# Fitting a minibinder to a bacterial winged helix protein

How can one small protein satisfy a surface that is greasy in some places and charged in others? Our target, a bacterial winged helix DNA-binding domain-containing protein, offers leucine and isoleucine to bury, basic and polar side chains to pair, and backbone groups to hydrogen bond. A 94-residue minibinder meets this site with two helices.

Target sequence: MPDLNKIIHQPARLKIMAMLNAMPIDADVDFVYLRDELKMTDGNLGSHLTKLEDANYLKQKKTFVGKKPRTYIRLTSKGRSHFETHVTLLKEILG

Starting binder: SEEELKEVDKELKGVEKLRRELEEFFEDVSRIFYERFLERLEKKLKKGEEIDKKKAKRRKELYRQFVRLFKEDLKELERLKKRLERLREKILSQ

The two are predicted to dock like this:
């Protein structure tokens, strides 16, 4: 019997996972885009991304566009699977 | 610095926004769970239909998990709030 996901259930992390899950498989999402769409601060988003990455639900790629640092986020197959399971369980509660 | 204080206050506002969203989400899920659970049970009893006890037990267990995770999230946000308040106090004492 699968359980609700203790990492994904938090509203901020649920929103992050939902947005990433809506993207094509293997899509890289710009940190700034995600921050602006979710209306989060850099610190808040960064902290949640670290927790999701520690769980292996996403990967962060830090690179440069010219001389400016850029961070890209990609959902892993594990992250997508666990998110979809979590949503299914939430729907089961709601009937 | 003034910039540091401004950033910490912004983070504190973010924590309160997340707390409100968490409480609203919990209230919405809880309301729907009880309304639909009672409504479905009442309809089956009126029709003389058999109750699926395993499914009902499963839904109650998942809801209990949801409540527990909600409480854990509140504790996490409270700990973050206290850390930010201590940082704010340290900045002001400089």
């Amino acid at each position: 019997m699968p359980d609700l996901n203790k990492i994904i259930h938090q509203p901020a992390r649920l929103k992050i996972m939902a947005m990433l899950n809506a993207m094509p498989i293997d899509a890289d999402v710009d940190f700034v885009y995600l921050r602006d769409e979710l209306k989060m601060t850099d610190g808040n988003l960064g902290s949640h991304l670290t927790k999701l990455e520690d769980a292996n639900y996403l990967k962060q790629k830090k690179t440069f566009v010219g001389k400016k640092p850029r961070t890209y986020i990609r959902l892993t197959s594990k992250g997508r699977s666990h998110f979809e399971t979590h949503v299914t369980l939430l729907k089961e509660i709601l009937g | 610095s003034e910039e540091e204080l401004k950033e910490v206050d912004k983070e504190l506002k973010g924590v309160e926004k997340l707390r409100r969203e968490l409480e609203e989400f919990f209230e919405d899920v809880s309301r729907i769970f009880y309304e639909r659970f009672l409504e479905r049970l009442e309809k089956k009893l009126k029709k003389g239909e058999e109750i699926d006890k395993k499914k009902a037990k499963r839904r109650k267990e998942l809801y209990r998990q949801f409540v527990r995770l909600f409480k854990e999230d509140l504790k996490e946000l409270e700990r973050l709030k206290k850390r930010l308040e201590r940082l704010r106090e340290k900045i002001l004492s400089q």

Every structure and binding effect here comes from computation rather than measurement. Each design changes the binder and is compared with the reference, the best design so far.

## 1. F25Y

Q: Should we expect F25Y to boost binding?

A: Yes, a boost is predicted. On the binder's first helix, Phe25 only grazes target His9, Leu14 and Leu90, whereas Tyr25 rests against target Pro11. Aromatic rings pair well with proline, which may outweigh binder Leu18 losing target Ala12. This becomes the reference.

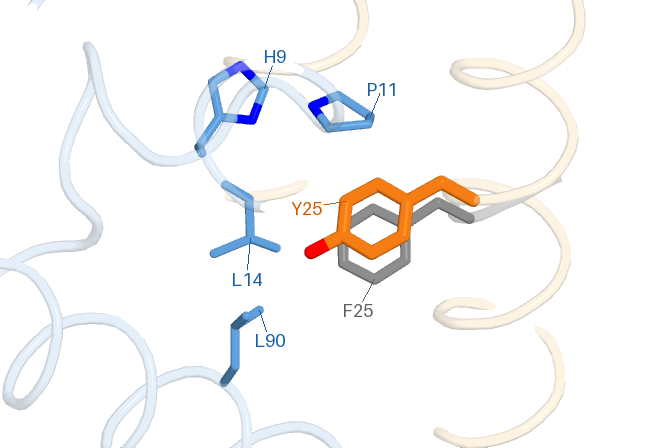
F25Y beside target His9, Pro11, Leu14 and Leu90, with the old side chain gray, the new one orange and target residues blue. In every panel, a dashed line is a polar contact in that particular model; some don't hold up in repeat predictions, and the text doesn't count them.

## 2. F66I

Q: Would F66I disrupt predicted binding?

A: Yes, severely. Phe66, on the binder's second helix, lies against target Leu4; with isoleucine, no reliable bound arrangement emerges. Perhaps a short, branched side chain cannot fill a space suited to a flat ring. Phe66 stays.

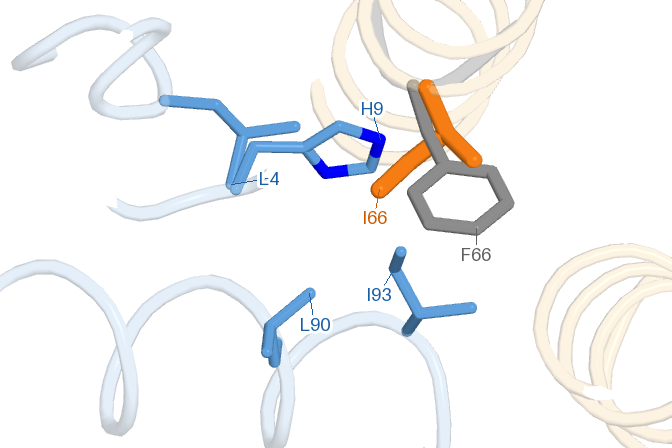
F66I with target Leu4, His9, Leu90 and Ile93.

## 3. R59H+L69M

Q: Does R59H+L69M leave predicted affinity intact?

A: No, it drops sharply. In the reference, binder Arg59 hydrogen bonds to the backbone of target Glu92 and Ile93, while Leu69 contacts target Leu4, Lys6 and His9. The new complex is too uncertain to interpret, and neither change can be blamed alone. Both are discarded.

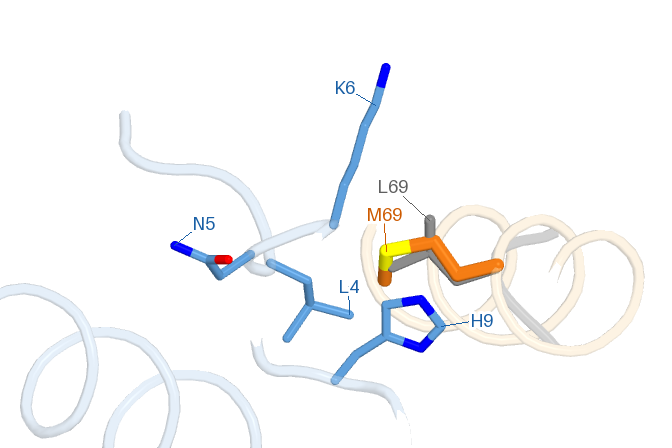
L69M with target Leu4, Asn5, Lys6 and His9.

## 4. L18I

Q: Is L18I tolerated without loss of affinity?

A: Yes, predicted affinity is about unchanged. The first-helix side chain trades target Gln10 for Asn44, apparently an even exchange, since either way a hydrocarbon meets a polar amide. The reference stands.

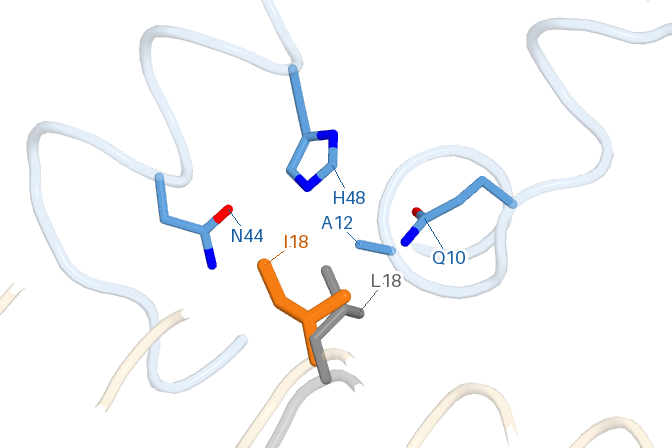
L18I with target Gln10, Ala12, Asn44 and His48.

## 5. L22V

Q: With L22V, is binding tightened or loosened?

A: Tightened, by the look of the prediction. Both side chains touch target Pro11, but smaller valine may let the first helix settle closer. Binder Lys17 gains a hydrogen bond to target Lys39's backbone, Leu18 regains target Ala12, and Gln65 adds packing against target Leu4. This is the new reference.

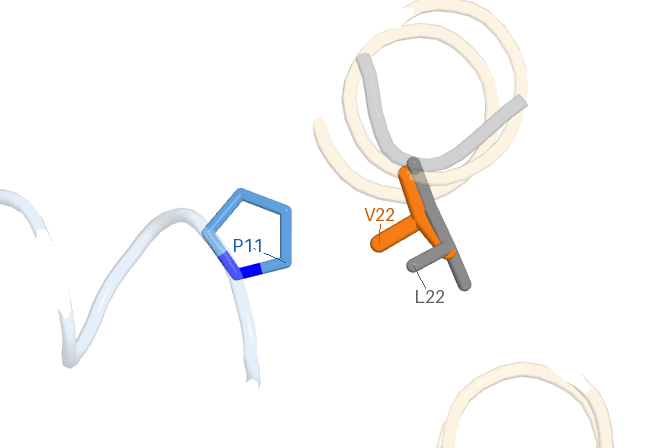
L22V with target Pro11.

## 6. L18D+F70T

Q: Does binding rise after L18D+F70T?

A: Yes, it is predicted to rise. Binder Leu18 leans on target Gln10 and Ala12, whereas Asp18 hydrogen bonds to target Asn44 and His48. On the second helix, Phe70 has no lasting contact, but Thr70 hydrogen bonds to target His9. Matching polar groups plausibly helps, though the credit cannot be divided. Both changes enter the reference.

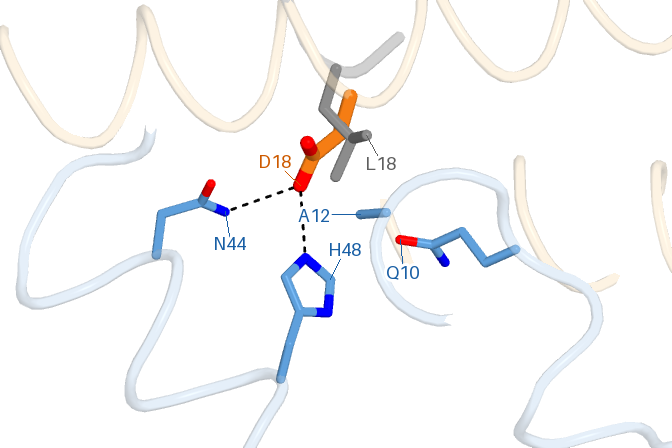
L18D with target Gln10, Ala12, Asn44 and His48.

## 7. R36L+L62K

Q: Should we expect R36L+L62K to boost binding?

A: No, expect a decline. Leucine cannot make binder Arg36's hydrogen bond to target Leu94's backbone. Binder Leu62 covers target Leu89, Glu92 and Ile93; lysine keeps only Ile93 and bonds to target Pro2's backbone, which binder Arg58 releases. Either the lost bonds or the thinner hydrophobic cover could be responsible. Neither change is kept.

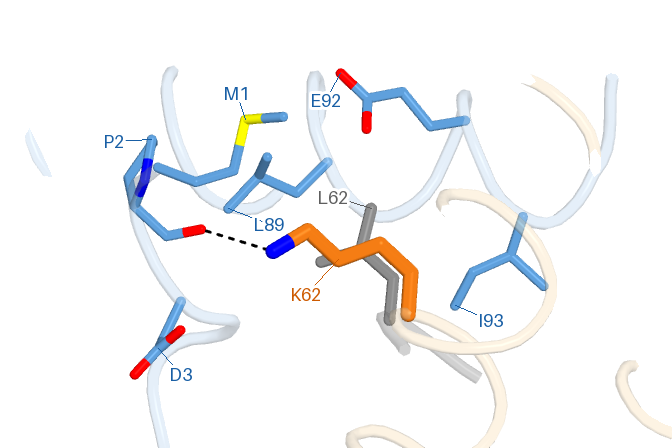
L62K with target Pro2, Leu89, Glu92 and Ile93.

## 8. R36D+D73Q

Q: Would R36D+D73Q disrupt predicted binding?

A: Yes, it weakens. Binder Gln73 adds hydrogen bonds to target Gln10 and Arg13, where Asp73 simply touches Gln10. But Asp36 loses arginine's hold on target Leu94, and binder Glu11 loses its bonds to target Thr41 and Asn44. New hydrogen bonds need not bring a net gain. The pair is dropped.

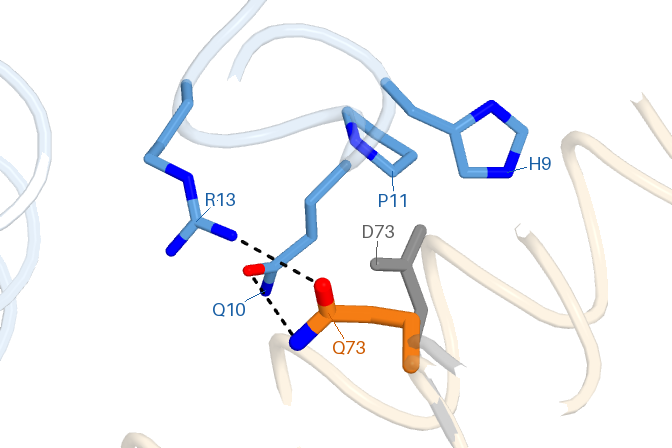
D73Q with target His9, Gln10, Pro11 and Arg13.

## 9. E11R+V29T

Q: Does E11R+V29T leave predicted affinity intact?

A: Yes, essentially. On the first helix, Arg11 keeps glutamate's contact with target Gly43 but not its hydrogen bonds, and polar Thr29 only brushes target Leu94, which valine packs against. Gains elsewhere, including binder Phe33 against target Ile93, may compensate. The reference stands.

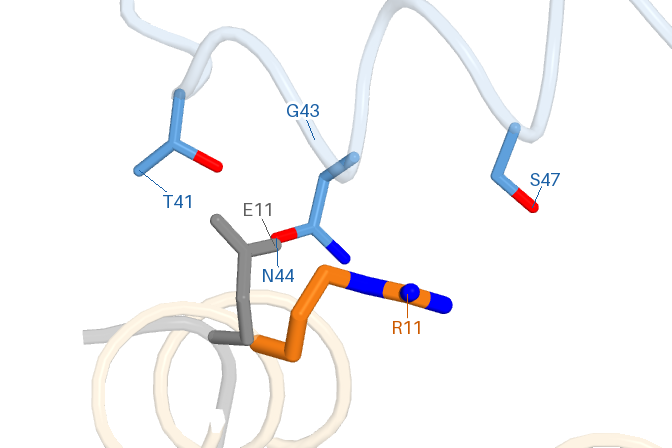
E11R with target Thr41, Gly43, Asn44 and Ser47.

## 10. F37N+L69G

Q: Is F37N+L69G tolerated without loss of affinity?

A: Yes, modelled affinity holds. Binder position 37 has no lasting target contact either way. Gly69 gives up nearly all of leucine's packing on target Leu4, Lys6 and His9, and binder Arg59 loses its backbone partners. The contacts do not readily explain this tolerance. Neither change is adopted.

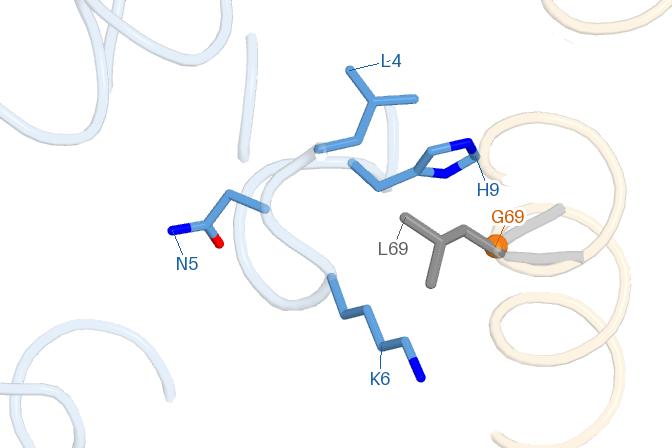
L69G with target Leu4, Asn5, Lys6 and His9.

## 11. L69K+E76K

Q: With L69K+E76K, is binding tightened or loosened?

A: Loosened, the prediction suggests. Binder Lys69 keeps leucine's packing partners, but Lys76 forfeits glutamate's salt bridge to target Arg13. Adding positive charge near target Lys6 and Arg13 may be the trouble, though either change could be responsible. Both are discarded.

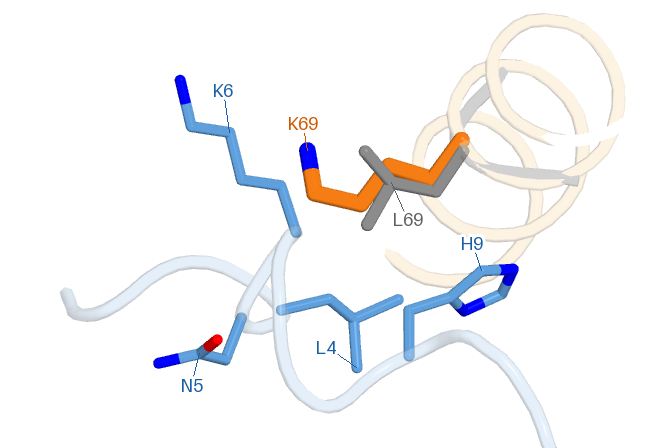
L69K with target Leu4, Asn5, Lys6 and His9.

## 12. E11K+K17R

Q: Does binding rise after E11K+K17R?

A: No, it is predicted to stay flat. Binder Lys11 loses glutamate's target contacts. Arg17 bonds to the backbone of target Leu38 and Lys39 and touches Met40, yet, like lysine, sits near the positive charge of target Lys15. The reference is unchanged.

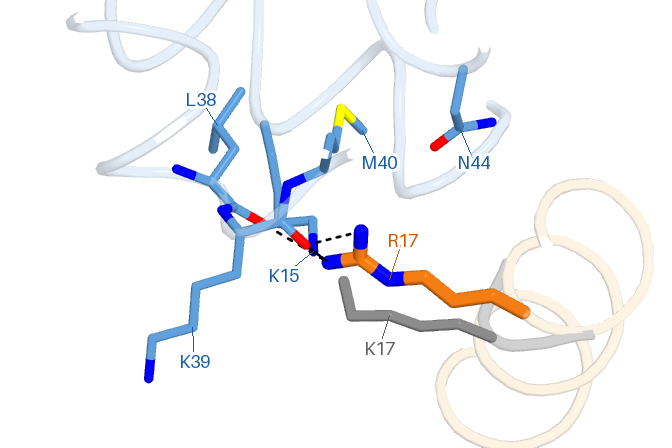
K17R with target Lys15, Leu38, Lys39 and Met40.

## 13. V22W+Q65H

Q: Should we expect V22W+Q65H to boost binding?

A: No, a decline is predicted. Binder Trp22 spreads beyond target Pro11 onto His9 and Gln10, while His65 lacks glutamine's hydrogen bond to target Asp3. Binder Glu11 also loses its contacts, so the bulky ring may be displacing the first helix, though its effect is not isolated. Neither change is kept.

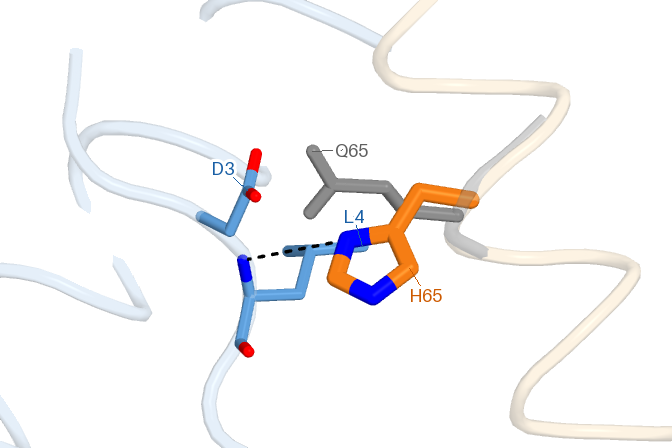
Q65H with target Asp3 and Leu4.

## 14. E11H+E76V

Q: Would E11H+E76V disrupt predicted binding?

A: No, it looks undisturbed. Binder His11 only skims target Asn44, and Val76 cannot pair with target Arg13. Both glutamates lie at the ends of the interface, where competing water may make their bonds worth little. The reference stands.

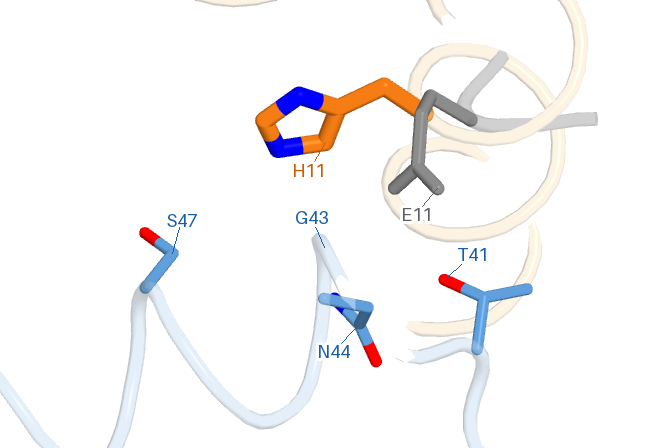
E11H with target Thr41, Gly43, Asn44 and Ser47.

## 15. E11K

Q: Does E11K alone leave predicted affinity intact?

A: Yes, it is intact. Binder Lys11 lets go of target Thr41, Gly43 and Asn44, and binder Glu76 loses its salt bridge. Glu11's contacts thus appear dispensable, and design 12 gives no sign that Arg17 adds anything. Glu11 stays.

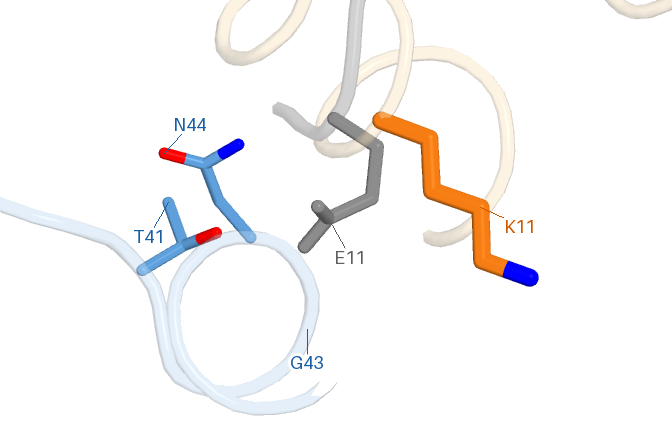
E11K with target Thr41, Gly43 and Asn44.

## 16. E21S+F66H

Q: Is E21S+F66H tolerated without loss of affinity?

A: Yes, computed affinity is about the same. Binder Ser21 trades a salt bridge with target Lys15 for contact with Pro11. Binder Phe66 here packs among target Leu4, His9, Leu90 and Ile93; histidine instead hydrogen bonds to His9. Unlike isoleucine, it keeps a flat ring, which may explain the tolerance. The pair is not adopted.

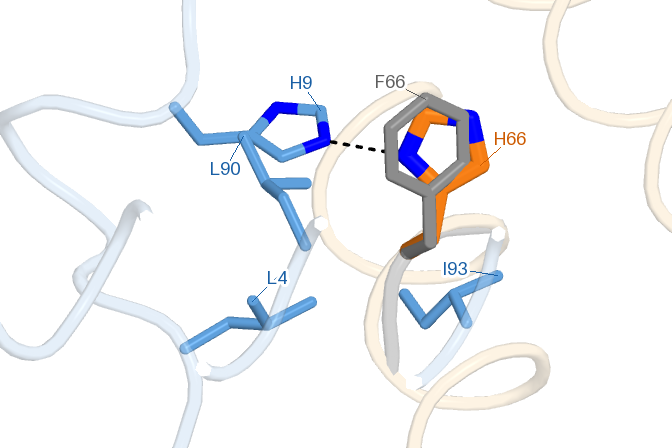
F66H with target Leu4, His9, Leu90 and Ile93.

## 17. L69Q

Q: With L69Q, is binding tightened or loosened?

A: Seemingly neither, in the prediction. Binder Gln69 loses target Leu4 but still touches Lys6 and His9, adding a hydrogen bond to Lys6's backbone. This position apparently need not be hydrophobic. Leu69 stays.

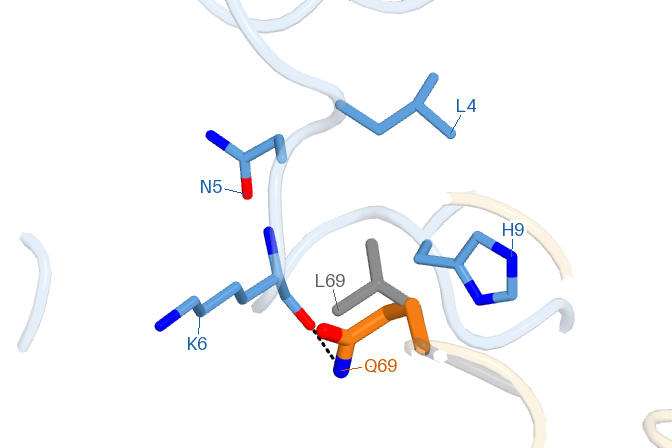
L69Q with target Leu4, Asn5, Lys6 and His9.

## 18. E76S

Q: Does binding rise after E76S?

A: No, predicted binding stays flat. Binder Ser76 is short and uncharged, and the salt bridge to target Arg13 disappears. That bridge seems to contribute little, so its loss alone probably does not explain design 11. Glu76 stays.

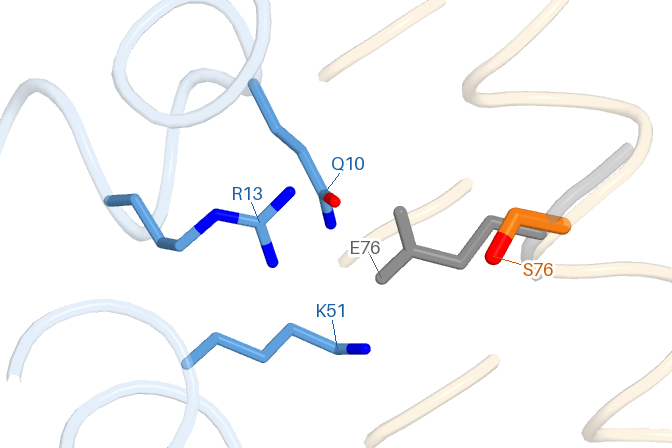
E76S with target Gln10, Arg13 and Lys51.

## What this target wants

The best overall is design 6, carrying L18D+L22V+F25Y+F70T, with predicted binding far better than the start and a confidently modelled interface.

Final binder: SEEELKEVDKELKGVEKDRREVEEYFEDVSRIFYERFLERLEKKLKKGEEIDKKKAKRRKELYRQFVRLTKEDLKELERLKKRLERLREKILSQ

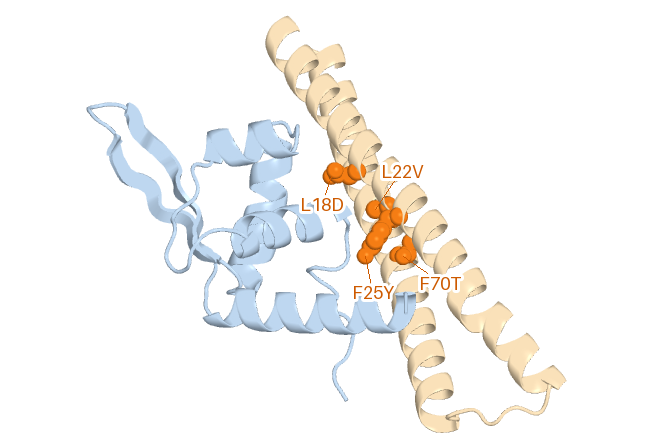
The whole final complex, with the target pale blue, the binder pale orange and side chains that differ from the start as orange spheres.

Around target Pro11, the predictions favor tyrosine at binder position 25 and compact valine at 22. They favor Asp18 and Thr70, tested only together, as hydrogen-bonding partners for target Asn44, His48 and His9. Binder position 66 appears to need a flat ring. Against target Leu89, Ile93 and Leu94, the predictions support keeping hydrophobic Leu62 and the backbone-binding Arg36 and Arg59, although each is replaced only alongside another change.

Binder positions 11, 69 and 76 accept several substitutions with no predicted gain. The modelled results argue most strongly against isoleucine at 66 and R59H+L69M, and also against paired lysines at 69 and 76, or tryptophan at 22 combined with histidine at 65.